The target is a DUF4160 domain-containing protein from a Chloroflexota bacterium, possibly just one domain of it. The binder is a nanobody of 126 residues. Every structure and outcome described here is computed, and none rests on a binding measurement.

Target sequence: MPVVLRTRGYVFRFRAIDRSEPPHVHVNGNGGSAKVWLRPVRVAQQRGYSGRRIEEIRRIVQAHSADFEAAWFSFFAR

Starting nanobody: EVQLLESGGGLVQAGDSLRLSCAASGRTDRLLTMGWFRQAPGKEREFVAAIVWLTGSTYYADSVKGRFTISRDNAKNTVYLQMNSLKPEDTAIYYCAATEEIVDPDEISAKSFDYWGQGTQVTVSS

Computed backbone of the complex, before any changes:
Amino acid sequence: MPVVLRTRGYVFRFRAIDRSEPPHVHVNGNGGSAKVWLRPVRVAQQRGYSGRRIEEIRRIVQAHSADFEAAWFSFFAR
Amino acid sequence: EVQLLESGGGLVQAGDSLRLSCAASGRTDRLLTMGWFRQAPGKEREFVAAIVWLTGSTYYADSVKGRFTISRDNAKNTVYLQMNSLKPEDTAIYYCAATEEIVDPDEISAKSFDYWGQGTQVTVSS
Repeated sequence: MPVVLRTRGYVFRFRAIDRSEPPHVHVNGNGGSAKVWLRPVRVAQQRGYSGRRIEEIRRIVQAHSADFEAAWFSFFAR
Repeated sequence: EVQLLESGGGLVQAGDSLRLSCAASGRTDRLLTMGWFRQAPGKEREFVAAIVWLTGSTYYADSVKGRFTISRDNAKNTVYLQMNSLKPEDTAIYYCAATEEIVDPDEISAKSFDYWGQGTQVTVSS
């Protein structure tokens, strides 16, 4: 499963099993985990994060959303 | 493996322009970001510019903003660094770098990149 971004103690990745779902990214690190949709950017699920960390995660994903989407479709086009 | 081949370095005078090229070969289908770093004598390797391969998003170090332009040619798997208004302080070995990840412009460092070229010397005389 490819890592797509590492920053601020978070790791953002895709999972191959998710090929049939709408574009999203999985987040781990800093004591928690989350699933974040890309169209539009919205936190779907999370565990272990404070509200402040969730908002930080959302802002990071929003800032890179075009890049994440392009990488998603490139990864699953293989 | 990914191989990066830089070209275009040389000796120029202050105020001149120079264009660097970096061709990527090998397993390039997973690369997401390419960029340039430089290292002057006695200093640590510093970020210069990066481009996200799929979207064309670009990032620049403050010291080169407005003077340097990074670009890509997807058909040739090549990135370029157009360096205008060169100054003696731009003298360095310039390294091409690549990674299979997107990079956060607020945390870009040499650690963000997995693949490196051998470097090309740029010398700017006053």

Residues are numbered sequentially along each chain, with no antibody numbering scheme. The site has two parts. One is a strand near the target's N-terminus, V4 to T7, flanked by loop residues V3 and R8. The other is a helical face running from A63 to S74, with the terminal R78 beyond it. The nanobody's CDR3 lies along the strand and reaches the helix, CDR2 faces the helix, and CDR1 sits near A71 and R78.

Each step edits the incumbent, the best design so far, and is judged against it. All edits are in the binder.

## Step 1: D29S

There is reason to expect that D29S makes binding neither stronger nor weaker. In CDR1, D29 forms a hydrogen bond involving the backbone with the target's R78, whereas serine keeps no lasting contact. Chain ends are often mobile, which may be why this bond seems worth so little. The starting design remains the incumbent.

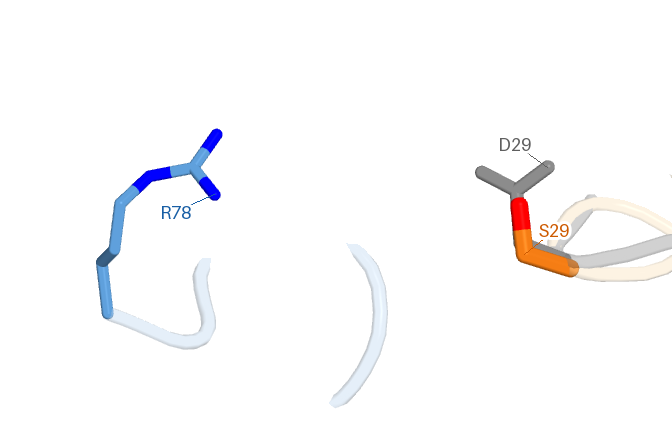
D29S near target R78, with the old side chain in gray, the new one in orange and target residues in blue. These views use one predicted model apiece and draw its polar contacts as dashes; some don't hold up in repeat predictions, and the text doesn't count them.

## Step 2: D104G

Applied to the incumbent, D104G is predicted to disfavor binding. This CDR3 aspartate rests against the target's T7, hydrogen-bonds to it and forms a salt bridge with R8. Glycine does none of this and only grazes H64.

The effects spread: binder S57 loses its hydrogen bond to target D67, and binder I102 slips off V4 and H64. New contacts from binder D29, L32 and L54 do not compensate. The aspartate probably both grips the target and steadies the loop, and it stays.

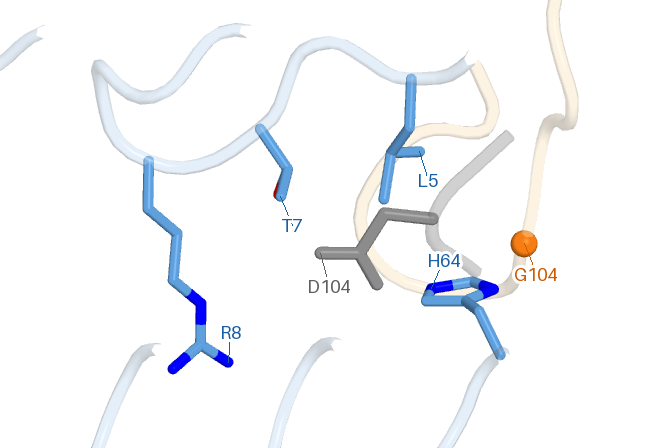
D104G with target L5, T7, R8 and H64.

## Step 3: W53V

After W53V, the binder is predicted to hold the target more tightly than the incumbent does. Neither tryptophan nor valine at this CDR2 position makes a persistent contact with the target, so the contacts do not explain the gain. A smaller side chain might let the neighboring residues settle better, but that is conjecture. W53V is carried forward.

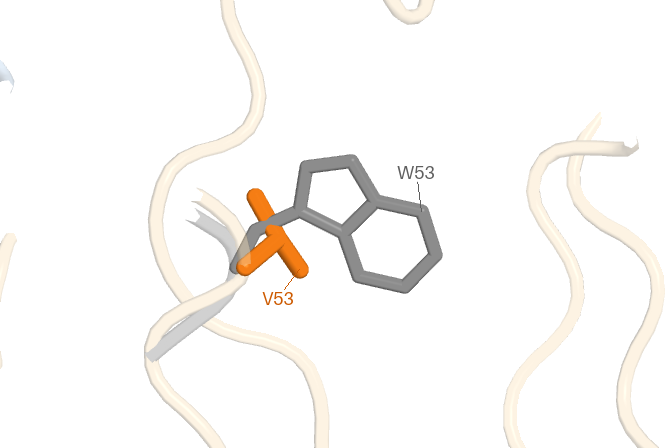
W53V, with no target residue close enough to be drawn.

## Step 4: E100D

E100D is expected to leave binding about as strong as before. The edit shortens a CDR3 side chain by one methylene while keeping its charge. Both acids merely brush the target's V3, so there seems to be little to gain or lose. The incumbent keeps E100.

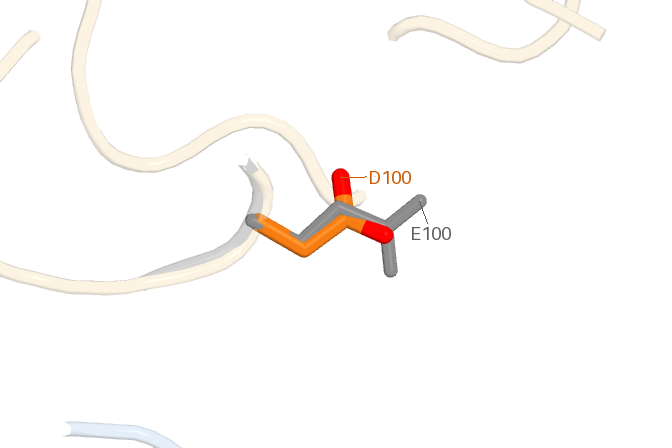
E100D, with no target residue near enough to appear.

## Step 5: T55I+V103L

In the model, T55I+V103L strongly disfavors binding. T55 in CDR2 lies against the target's D67 and hydrogen-bonds to it. Isoleucine has no hydroxyl to offer and leans on A70 instead. In CDR3, valine and leucine at 103 both just skim target L5 and H64. Binder V52 also loses its contact with D67, and D104 its salt bridge with R8.

Taking a polar partner away from a carboxylate is a plausible cost, though the two edits cannot be separated here. Neither is kept.

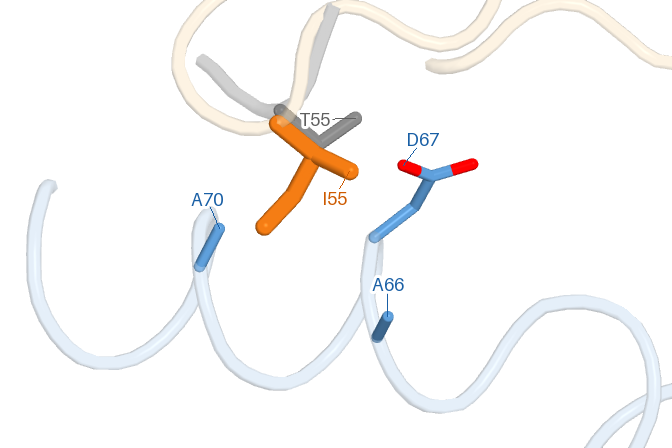
T55I with target A66, D67 and A70.

## Step 6: R30S+S57R

With R30S+S57R, the binder's predicted hold is tighter than the incumbent's. In CDR2, S57 hydrogen-bonds to the target's D67, and arginine turns that link into a salt bridge, adding charge attraction. In CDR1, R30 sat near the like-charged target R78 in the starting design, but it has no stable contact in the incumbent, and neither does serine.

The salt bridge is the more visible explanation, although removing a positive charge from CDR1 could also help. Both edits enter the incumbent and share the credit.

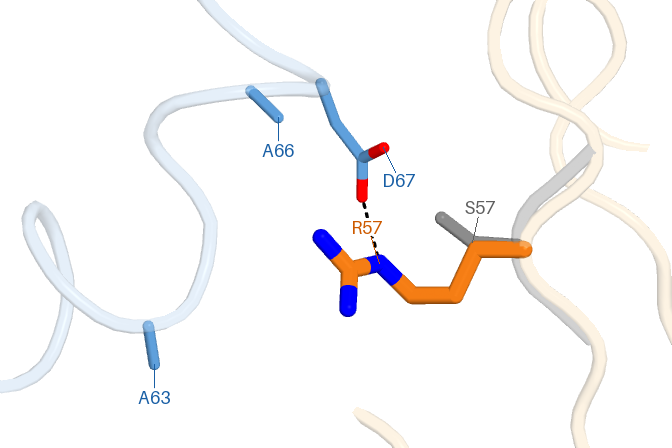
S57R with target A63, A66 and D67.

## Step 7: I102L

There is reason to expect that I102L makes binding stronger. This CDR3 residue sits where the target's strand meets its helix, and its backbone hydrogen-bonds to the backbone of V4. In the incumbent, isoleucine presses against H64, D67 and F68. Leucine keeps the backbone bond and the contacts with D67 and F68, while trading H64 for V4 and L5.

The two side chains are isomers, so the gain probably comes from shape: leucine branches farther from the backbone and appears to fit the nonpolar strand residues better. I102L is carried forward.

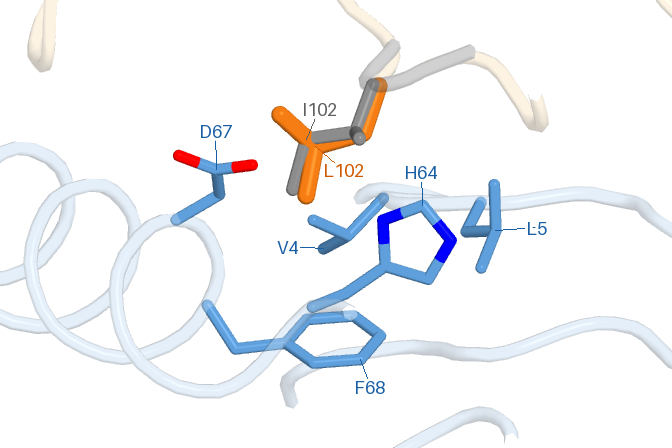
I102L with target V4, L5, H64, D67 and F68.

## Step 8: V52H+L54T

Applied to the incumbent, V52H+L54T disfavors binding in the prediction. Both positions are in CDR2. Histidine retains valine's contact with the target's D67 and adds a hydrogen bond to it. L54 by now covers target A70, A71 and S74; threonine keeps the alanines, gives up S74 and also bonds to D67. Elsewhere, binder T55 gains contact with A66 and R57 bonds to the backbone of A63, but L102 loses L5.

Extra hydrogen bonds need not improve a design. D67 already has partners, and further polar groups may not repay the cost of shedding water. The pair is dropped.

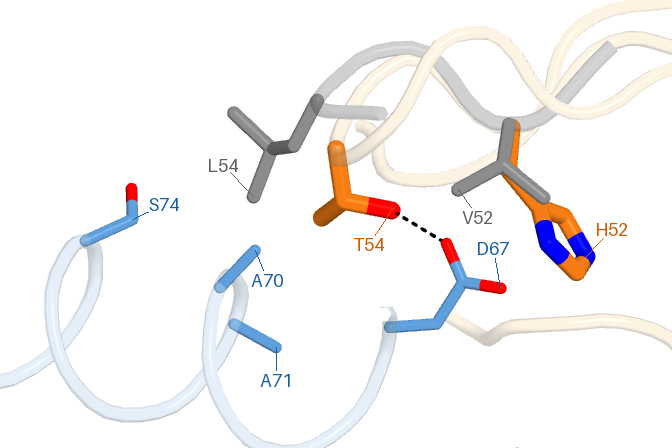
V52H+L54T with target D67, A70, A71 and S74.

## Step 9: V52L+Y59S

After V52L+Y59S, the binder is expected to hold on more loosely than the incumbent does. Leucine at 52 rests against the target's D67 just as valine does. Y59, also in CDR2, lightly touches target H64 and D67, and serine loses even that. These small changes do not clearly explain the result, though crowding at 52 or loss of the aromatic ring could contribute. The incumbent is unchanged.

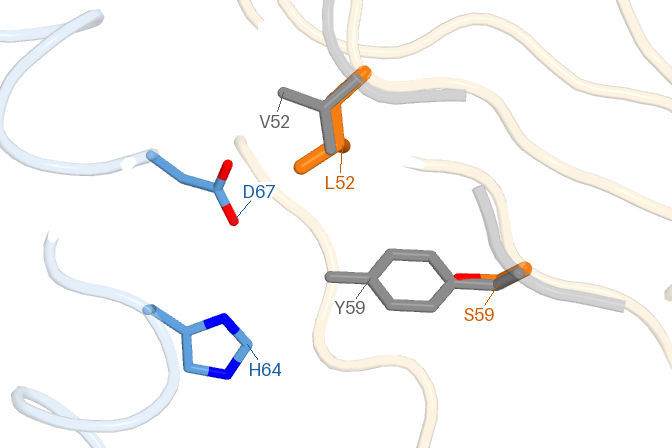
V52L+Y59S with target H64 and D67.

## Step 10: E101D

E101D is expected to make binding much weaker. In CDR3, E101 lies across the target's V3, V4 and R6 and forms a salt bridge with R6. Aspartate preserves the salt bridge but loses the close packing.

Charge alone is apparently not enough: glutamate's extra methylene seems to let it cover the strand while reaching the arginine. The same substitution that mattered little at neighboring position 100 is costly here, and E101 stays.

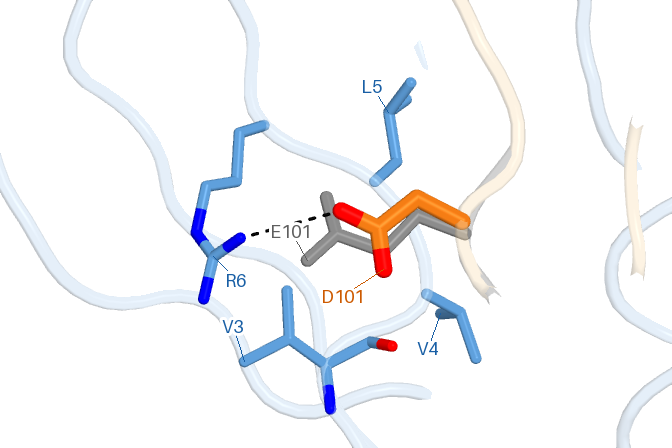
E101D with target V3, V4, L5 and R6.

## Step 11: L54Y+Y59E

The computed effect of L54Y+Y59E is to disfavor binding. Tyrosine at 54 touches and hydrogen-bonds to the target's S74, but abandons A70 and A71, whose methyl groups offer leucine a nonpolar surface. Glutamate at 59 loses the light contact with H64 and D67 and puts a negative charge in the neighborhood of that aspartate. Either CDR2 edit could be responsible, and neither is retained.

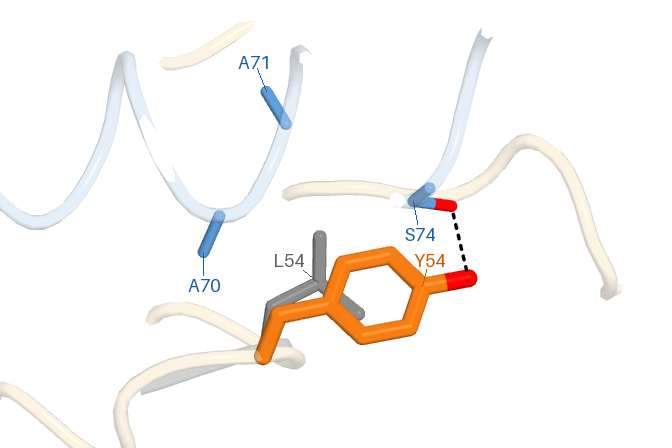
L54Y with target A70, A71 and S74.

## Step 12: D29P+R57P

With D29P+R57P, the modelled hold is looser than the incumbent's. Position 29 stays marginal, grazing the target's R78 as aspartate and S74 as proline. At 57, proline gives up the salt bridge and scarcely reaches D67. Binder L54 also loses A71 and S74, and T55 no longer nestles against D67.

Because position 29 tolerated serine, R57P is the likelier cause, though proline could distort either loop. The incumbent stands.

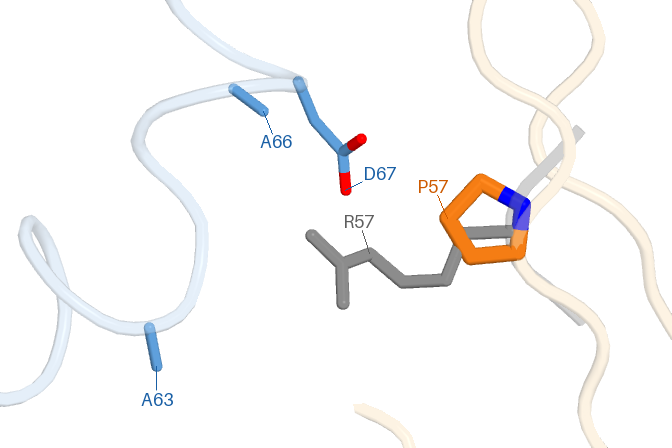
R57P with target A63, A66 and D67.

## Step 13: T55N

There is reason to expect that T55N weakens binding. Asparagine still hydrogen-bonds to the target's D67 but lacks threonine's snug contact with it. A new bond from binder R57 to the backbone of A63 does not make up the difference. Together with the earlier isoleucine variant, this suggests that the position benefits from both a hydrogen bond and a compact fit. T55 stays.

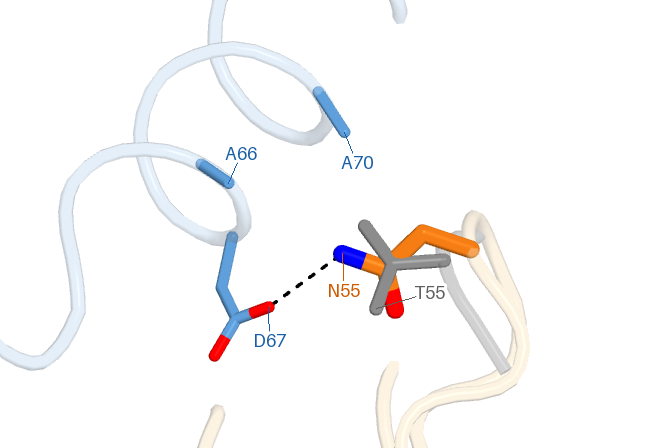
T55N with target A66, D67 and A70.

## Step 14: L102H

Applied to the incumbent, L102H is predicted to work against binding. Histidine keeps the backbone pairing with the target's V4, adds another hydrogen bond to that backbone and still touches D67 and F68. However, it loses leucine's packing with V4 and L5, and binder E101 also comes away from V4. A flat, polar ring seems a poor substitute for an aliphatic side chain in this largely nonpolar spot. L102 is retained.

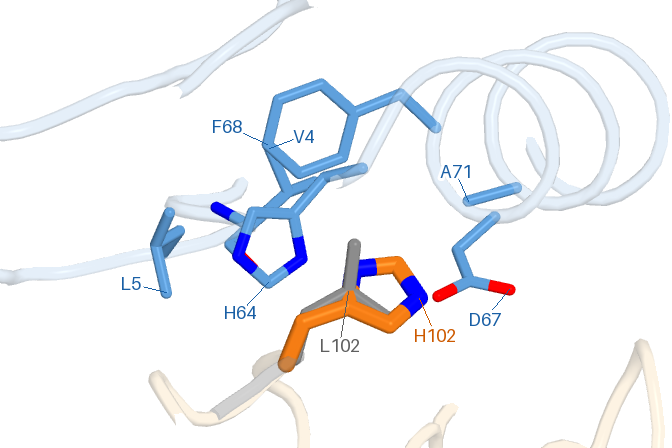
L102H with target V4, L5, H64, D67, F68 and A71.

## Step 15: D106S

After D106S, the binder is predicted to hold on about as tightly as the incumbent does. This CDR3 aspartate forms a salt bridge with the target's R8, while serine only brushes T7 and R8. Meanwhile, binder R57 gains a hydrogen bond to the backbone of A63, and D104 gains one to H64.

These bonds may offset the loss, or the bridge may be redundant because D104 and E107 also engage R8. With no clear gain, D106 stays.

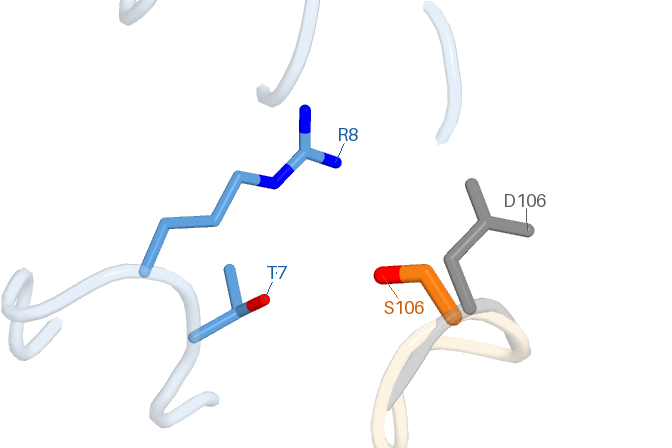
D106S with target T7 and R8.

## Step 16: R57K+L102K

R57K+L102K is expected to make binding much weaker. The variant cannot be placed reliably on the target, so its contacts are unknown. In the incumbent, R57 pairs with the target's D67, and L102 lies among V4, L5, D67 and F68. Lysine preserves the charge at 57 but introduces one into mostly nonpolar surroundings at 102. The latter is the more suspect change, although this step does not isolate it. Both edits are discarded.

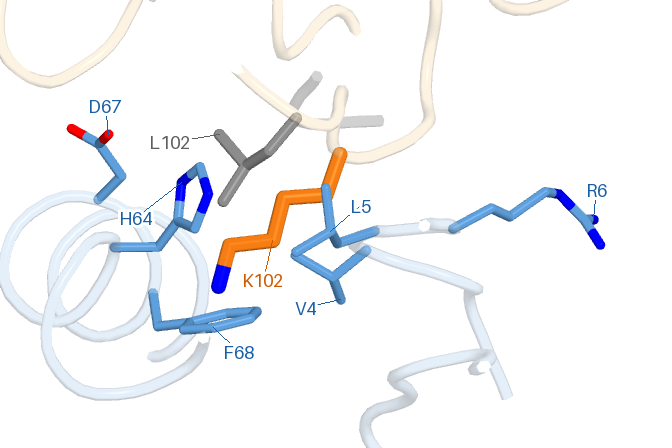
L102K, laid onto the incumbent's pose, with target V4, L5, R6, H64, D67 and F68.

## The resulting design

The best design overall carries R30S+W53V+S57R+I102L. It is predicted to bind far better than the starting nanobody, and its interface is modelled with confidence.

Final sequence: EVQLLESGGGLVQAGDSLRLSCAASGRTDSLLTMGWFRQAPGKEREFVAAIVVLTGRTYYADSVKGRFTISRDNAKNTVYLQMNSLKPEDTAIYYCAATEELVDPDEISAKSFDYWGQGTQVTVSS

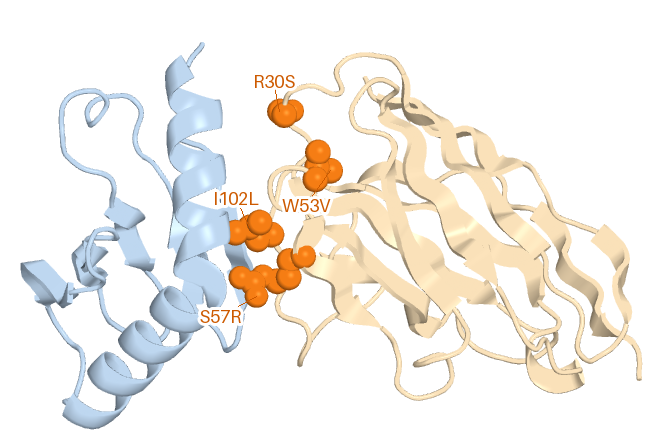
The whole final complex, with the target in pale blue, the binder in pale orange and the side chains that differ from the start as orange spheres.

## What this target wants

Along the target's strand, the predictions favor a CDR3 that combines close packing with acidic side chains. Binder position 101 calls for glutamate, long enough to cover V3 and V4 while pairing with R6. Position 102 does best with leucine, bonded through its backbone to V4 and tucked against V4, L5 and F68. Aspartate at 104 engages T7 and R8, as does E107, which was never varied.

On the helix, the predictions favor surrounding target D67 with a small valine at 52, a hydrogen-bonding threonine at 55 and an arginine at 57, with leucine at 54 covering A70, A71 and S74. Support for 52, 54 and 57 comes only from paired edits, as does that for keeping Y59 and adopting S30. Valine is preferred to tryptophan at 53 for reasons the contacts do not reveal, while positions 29, 100 and 106 tolerate the single edits tried.

The predictions argue against shortening E101, removing the side chain of D104, putting polar or charged groups at 102, and trading a close fit for extra hydrogen bonds.